# Tuning a minibinder against a KTSC domain-containing protein

Our target was a KTSC domain-containing protein from Xanthocytophaga.

Target sequence: MLLKTLHDNHVFSLPDMDKINRLVDNWADGTTYIVEVATPTMYRFYRYHLPEEFSNEFQQAQQMVNIVSAVEETFMLKKQRKKQERLLRK

Starting binder: SEEEEEEEEERFRRALKRFLELRAAYRAKNPRDRRGRYREISPPVELSLEEIERAADNGFIVKVSDEDGDEDDGGIAIAYPAGKVFRIEIQ

Here is the predicted structure of the unmutated complex.
Amino acid sequence: MLLKTLHDNHVFSLPDMDKINRLVDNWADGTTYIVEVATPTMYRFYRYHLPEEFSNEFQQAQQMVNIVSAVEETFMLKKQRKKQERLLRK
Amino acid sequence: SEEEEEEEEERFRRALKRFLELRAAYRAKNPRDRRGRYREISPPVELSLEEIERAADNGFIVKVSDEDGDEDDGGIAIAYPAGKVFRIEIQ
């Protein structure tokens, strides 16, 4: 379930990549991912450049990968489900 | 049902409006430095699974995007309570 995955990976409390001690980013290229999370009373965001490259050494980078993957997968599954429902109507 | 879909859409619009208001308020309090970076981040909050589920009933958005655009370009957002998934596109 997406909410459990977000909870398990600390979606409300991950630090920005710049705040992680001893993480040195020497990469010039690649994707920077941004997560924004909000409730009616709070707003947070954090950015990780190439979190996949740091996930073996830094748990926070792995958690960021997990959050990004879970959101993207949920989007794709919902698109596929709506498509299948339309085909079954025919 | 159609009534349930309309109610979920209204909750989604409310959650999205609130998200944009909070983001604007955060940005007003945290002016960008010379490269557009934000210097202050809201304090971390650790919520139990039950607390997250209750927050989702009141409105909860998570948005993932990449930096190739700016933060306001598209991306995938999921809005609770309905778990509605959408892309935010900005011209």

Every structure and binding outcome here was predicted by computer, and none was measured.

## Glu46Asp, Leu49Tyr and Lys63Glu

Let's begin with three binder residues. Loop residue Glu46 hydrogen-bonded to the target's His10 and Ser13, helical Leu49 rested on its His7, and Lys63, in the first strand, formed a salt bridge with its Glu36.

Together, the mutations were predicted to weaken binding sharply, leaving no reliable pose. Glu63 would face another negative charge, a plausible penalty, though the other changes could have contributed.

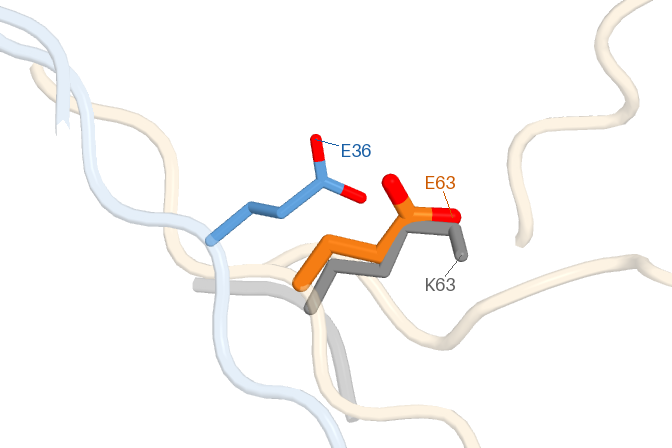
Lys63Glu beside target Glu36, with the old side chain gray, the new one orange and the target blue. Each close-up shows one of several predicted models, with close polar atoms joined by dashes; some don't hold up in repeat predictions, and the text doesn't count them.

## Ile41Val and Ile61Thr

Loop residue Ile41 only grazed the target's Arg44 and Phe45, while strand residue Ile61 paired through its backbone with target Ala38.

This variant came out far behind in the prediction. It could not be docked with confidence, and the old contacts offered little explanation: threonine can make the same backbone bond.

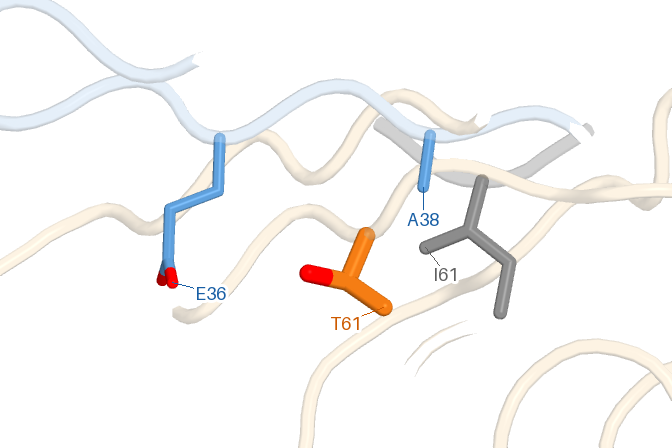
Ile61Thr near target Glu36 and Ala38, with the variant laid onto the earlier pose.

## Leu22Ile

In the binder's first helix, Leu22 leaned against the target's Pro40.

Predicted binding stayed about the same, so we kept the starting design. Isoleucine preserved that contact, suggesting either hydrocarbon shape could fit.

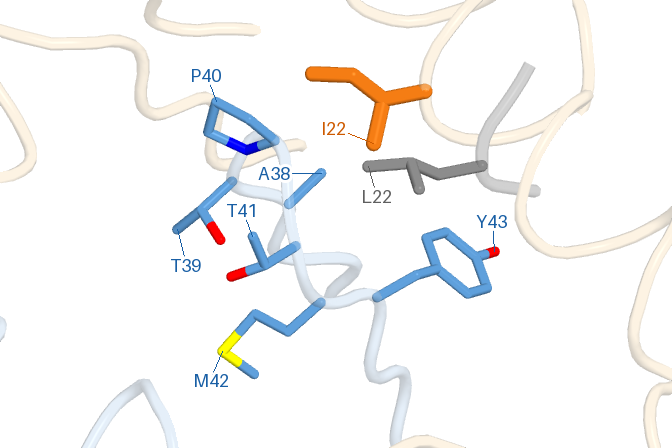
Leu22Ile beside target residues Ala38 through Tyr43.

## Ser42Val, Leu49Thr and Ile76Ser

Loop residue Ser42 hydrogen-bonded to the target's Tyr43 backbone and Arg44. Leu49 touched target His7, and Ile76, in the second strand, lay against target Val71, Glu72 and Phe75.

The combination was predicted to diminish binding, and no dependable pose emerged. Putting small polar groups where two hydrophobic side chains had packed may have been costly.

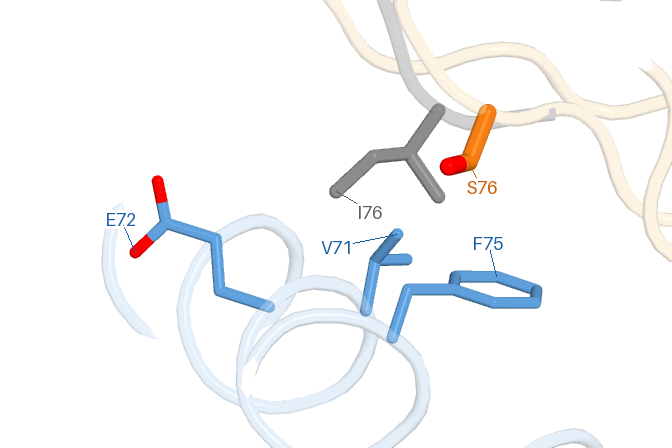
Ile76Ser near target Val71, Glu72 and Phe75.

## Glu40Pro

What about a residue with no consistent target contact, such as Glu40 in the binder's loop?

Proline was predicted to strengthen binding, and this variant became the current lead. Its ring settled against the target's Asp16 and Phe45. Proline may have stiffened the loop while offering the aromatic ring a nonpolar partner and removing a negative charge near the aspartate.

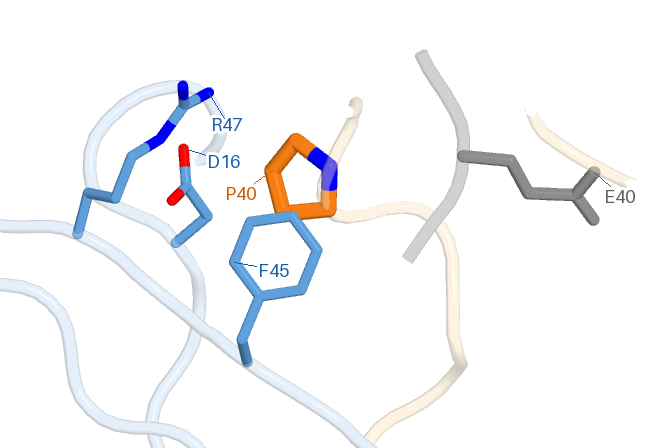
Glu40Pro near target Asp16, Phe45 and Arg47, with the old binder laid onto the new pose.

## Ser42Glu

Two positions along, Ser42 hydrogen-bonded to the target's Tyr43 and Arg44 and also packed against that arginine.

The prediction was essentially unchanged, and the current lead stayed. Glutamate merely brushed Arg44, and the hydrogen bonds disappeared, so they were apparently dispensable here.

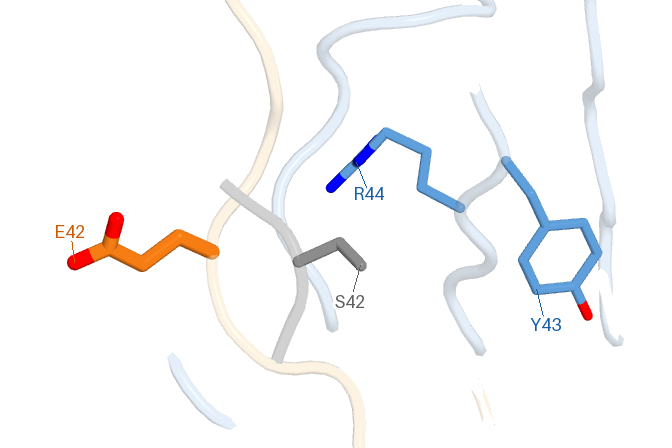
Ser42Glu beside target Tyr43 and Arg44.

## Ser65Tyr

Ser65, in the binder's first strand, paired backbone to backbone with the target's Ile34.

Tyrosine came out behind in the prediction. It kept the pairing and added packing on target Ile34 and Glu36, while binder Leu49 and Ile78 lost contacts. The extra bulk may have shifted the fit elsewhere.

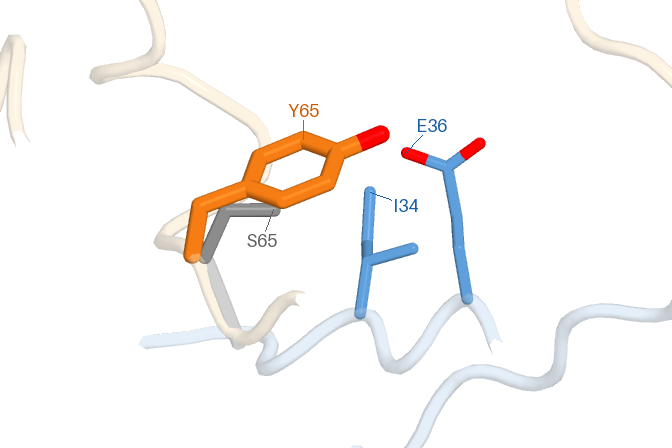
Ser65Tyr beside target Ile34 and Glu36.

## Leu22Phe, Lys63Met and Ile76Leu

In the current lead, Leu22 touched the target's Pro40, Thr41 and Met42. Lys63 held its salt bridge to target Glu36, and Ile76 covered target Val71, Glu72 and Phe75.

These mutations were predicted to weaken binding. Phe22 reached target Tyr43, but Met63 retained only the backbone bond to Glu36, and Leu76 let go of Val71. Those losses possibly outweighed the aromatic gain.

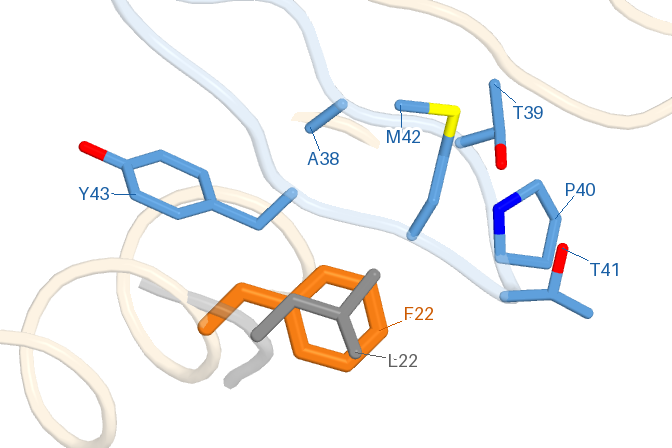
Leu22Phe beside target residues Ala38 through Tyr43.

## Arg18Lys, Tyr38Lys and Ala55Ser

Arg18, in the first helix, packed on the target's Pro40 and hydrogen-bonded to its backbone. Loop residue Tyr38 met target Phe45, and helical Ala55 skimmed target Thr39.

The variant fell behind in the prediction. Ser55 gained hydrogen bonds to target Thr39 and Thr41, but Lys18 lacked arginine's bond, and both Lys38 and the binder's Pro40 lost touch with Phe45. Uncovering that ring may have mattered.

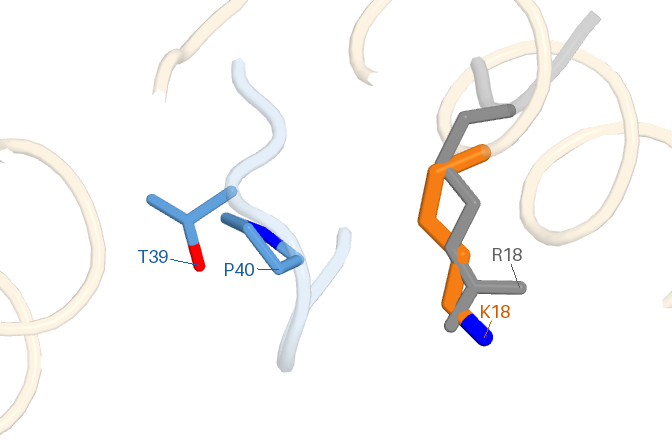
Arg18Lys beside target Thr39 and Pro40.

## Arg18His and Phe19Val

Next to Arg18 and its contact with target Pro40, the binder's Phe19 spread across target Glu36, Ala38 and Tyr43.

A large loss of binding was predicted. His18 preserved arginine's contacts, whereas Val19 reached only Ala38. That made the missing aromatic ring the likelier cause, although it was not tested alone.

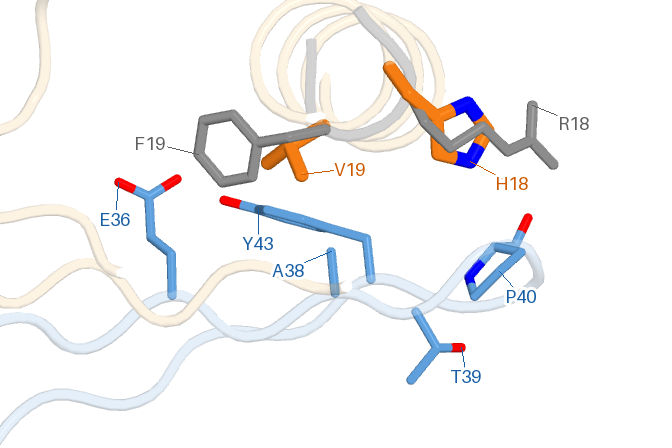
Phe19Val and Arg18His near target Glu36, Ala38, Thr39, Pro40 and Tyr43.

## Tyr26Phe, Pro40Ile and Lys63Arg

Tyr26, on the first helix, packed against the target's Tyr43 and Phe45. The binder's Pro40 touched target Asp16 and Phe45, and Lys63 paired with target Glu36.

This set was predicted to diminish binding greatly. Phe26 and Arg63 kept their predecessors' contacts, but Ile40 lost Phe45. Removing proline was therefore the natural suspect, though other contacts slipped too.

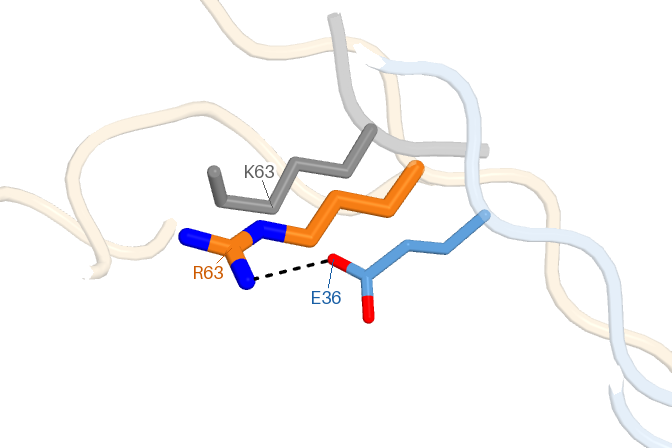
Lys63Arg beside target Glu36.

## Phe60Met, Ile61Ala and Arg87Ala

In the first strand, Phe60 packed against the target's Leu3, Leu6 and Phe12, and Ile61 made its backbone bond to target Ala38. Arg87, in the third strand, had no persistent partner.

The trio was predicted to boost binding, and all three mutations entered the current lead. Met60 kept only Phe12, Ala61 preserved the backbone bond, and Ala87 met target Phe75. Smaller side chains may have let the sheet settle more comfortably, but we could not credit any one mutation.

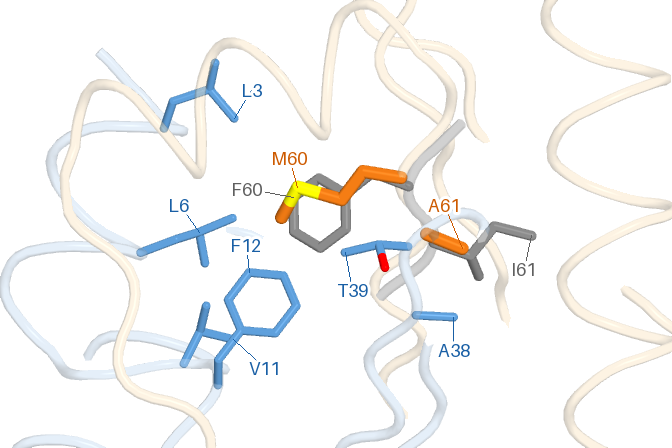
Phe60Met and Ile61Ala near target Leu3, Leu6, Val11, Phe12, Ala38 and Thr39.

## Tyr38Asp, Pro40Thr and Ser65Asp

Tyr38 and Pro40 of the binder both touched target Phe45, with Tyr38 also making a backbone bond to target Arg47. Ser65 paired with target Ile34.

The prediction put this variant far behind, without a trustworthy pose. Two rings that had covered Phe45 were gone, and Asp65 would bring negative charge near target Glu36. Either could have hurt.

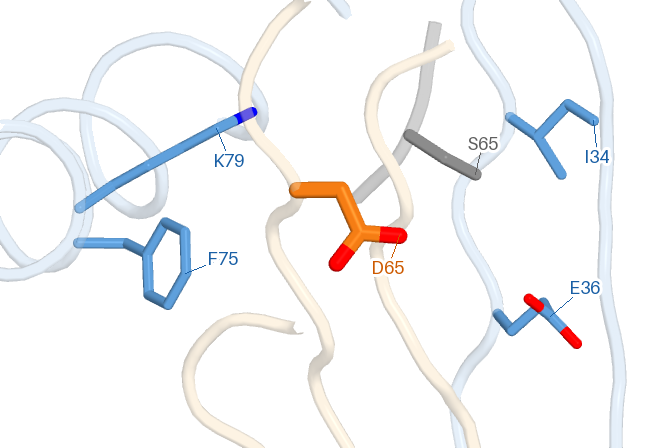
Ser65Asp with target Ile34, Glu36, Phe75 and Lys79, the variant laid onto the earlier pose.

## Ser65Tyr

In the updated lead, Ser65 still made its backbone pairing with the target's Ile34.

Tyrosine was again predicted to weaken binding. It packed on target Ile34 and Glu36 and even hydrogen-bonded to the latter, but binder Arg18 lost target Pro40 and Phe19 lost target Tyr43. The local gain seemed to come at the first helix's expense.

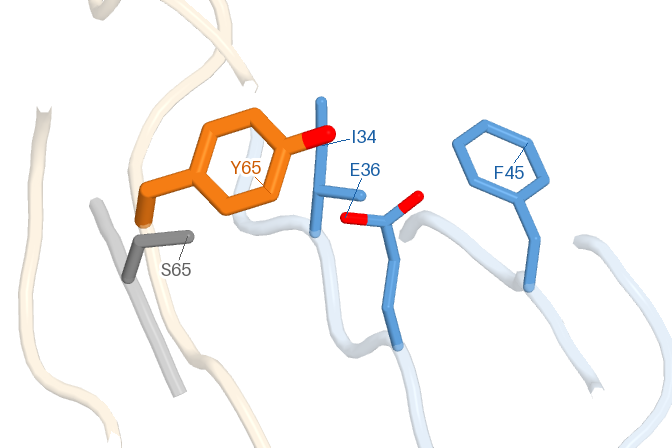
Ser65Tyr near target Ile34, Glu36 and Phe45.

## Pro43Met, Pro44Lys and Tyr80Gly

In the binder's loop, Pro43 made a backbone bond to the target's Arg44, and Pro44 rested on target Ser13. Tyr80, in the second strand, lightly touched target Leu3.

Binding was predicted to weaken drastically, and no convincing pose was found. Removing two prolines and putting glycine in a strand may have made the binder too flexible.

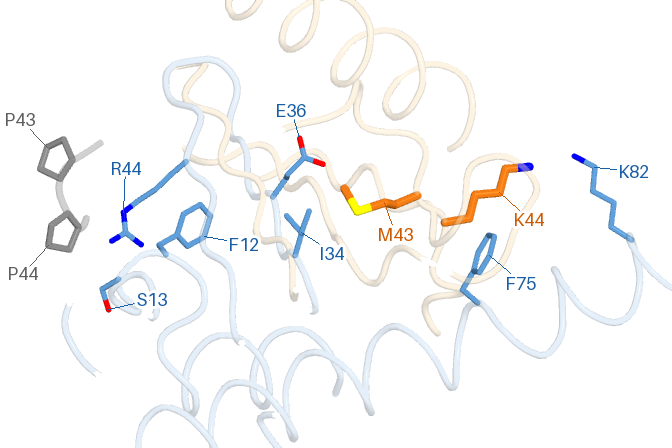
Pro44Lys and Pro43Met, laid onto the earlier pose, with target Phe12, Ser13, Ile34, Glu36, Arg44, Phe75 and Lys82.

## Leu22Gln and Ala77Leu

Leu22 packed against the target's Pro40 and Met42, while Ala77, in the second strand, made no lasting contact.

This pair came out ahead in the prediction and became the current lead. Gln22 hydrogen-bonded to the target backbone at Thr39 and Met42 and packed on Tyr43. Leu77 reached Val71, Thr74 and Phe75 on a target helix. An amide suits exposed backbone, and leucine suits a greasy patch, so either or both could have helped. The gain came despite losing binder Lys63's salt bridge and Arg18's hydrogen bond.

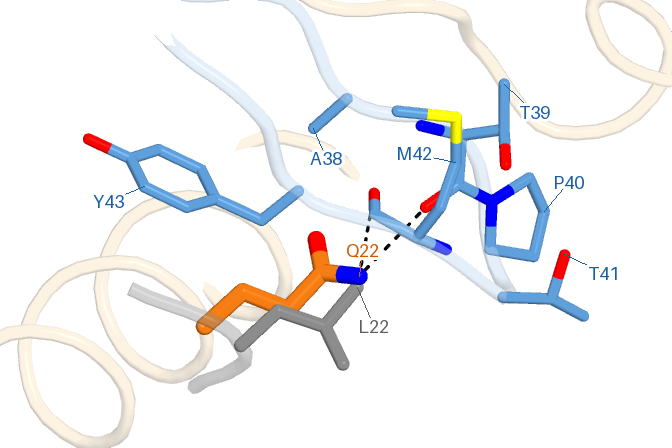
Leu22Gln beside target residues Ala38 through Tyr43.

## Ser65Tyr

With Gln22 and Leu77 in place, Ser65 remained paired with the target's Ile34.

This time tyrosine left predicted binding roughly level, and we kept serine. The ring packed on target Ile34 and Glu36 without disturbing other contacts. Its cost apparently depended on the surrounding design, and its extra packing never brought a gain.

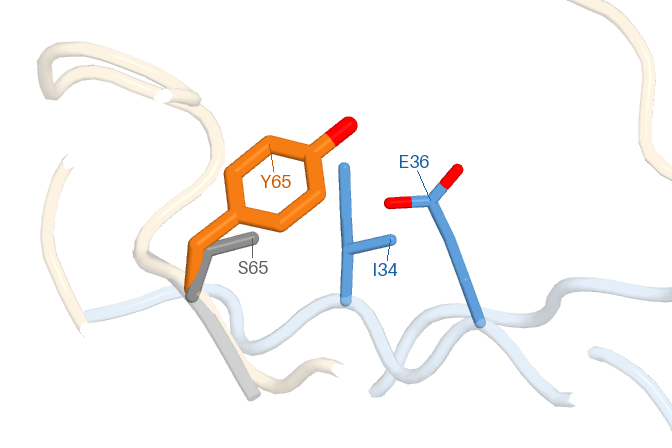
Ser65Tyr next to target Ile34 and Glu36.

## Ile41Thr, Ile52Met and Asn58Asp

Loop residue Ile41 had no stable partner. In the second helix, Ile52 packed on the target's His7 and Phe12, and Asn58 just reached target Pro40.

The mutations were predicted to diminish binding. Met52 extended to target Leu3, while Thr41 and Asp58 gained nothing. Binder Arg18, Phe19 and Leu77 each lost packing, perhaps reflecting a shifted fit, but the cause remained unclear.

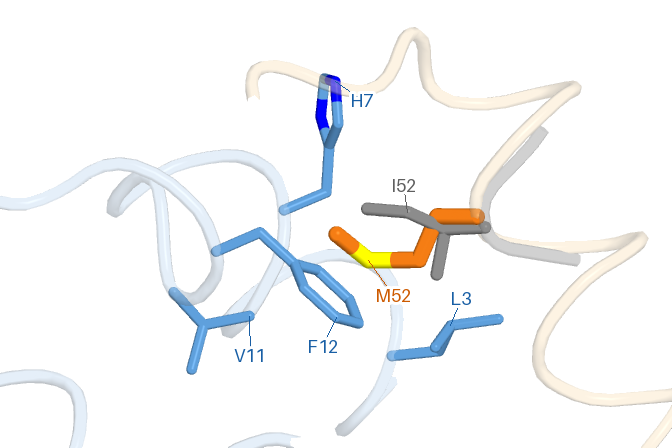
Ile52Met near target Leu3, His7, Val11 and Phe12.

## The final design

The best design carried Leu22Gln, Glu40Pro, Phe60Met, Ile61Ala, Ala77Leu and Arg87Ala. It came out far ahead of the start in the prediction, with a confidently modelled interface.

Final binder: SEEEEEEEEERFRRALKRFLEQRAAYRAKNPRDRRGRYRPISPPVELSLEEIERAADNGMAVKVSDEDGDEDDGGILIAYPAGKVFAIEIQ

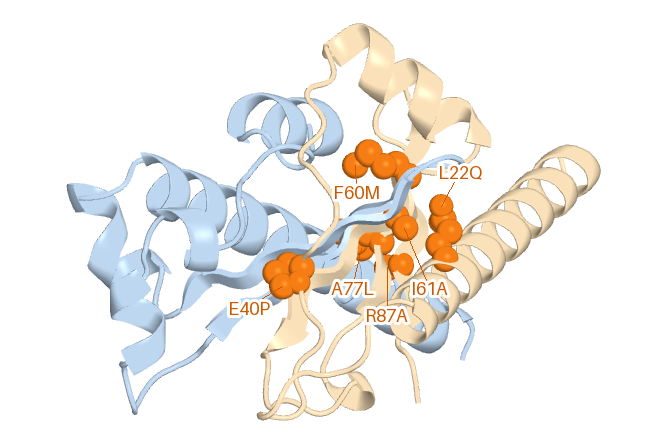
The final complex, with the target pale blue, the binder pale orange and side chains changed from the start as orange spheres.

## What this target wants from a binder

The predictions favored a binder strand running along the target's exposed strand, with positions 61, 63 and 65 pairing through their backbones with target Ala38, Glu36 and Ile34. Alanine sufficed at 61, and serine was never bettered at 65. Near target Glu36, the favored designs kept positive residues, Arg23 and Lys63.

They also favored rings on the neighboring surface: binder Phe19 and Tyr26 against target Tyr43, and binder Tyr26 and Pro40 against target Phe45. That proline was the only mutation predicted to help on its own. At position 22, glutamine could bond to the target's backbone.

Hydrophobic side chains covered the rest. Binder Leu47, Ile52 and Met60 met target Phe12, while Val62, Val64 and Leu77 gathered around target Val71, with Leu77 and Ala87 reaching Phe75.

The predictions argued against shrinking Phe19, replacing the loop prolines or placing acids near target Glu36, although those warnings came from combined mutations. They also discouraged bulk at position 65, where extra contacts never improved predicted binding.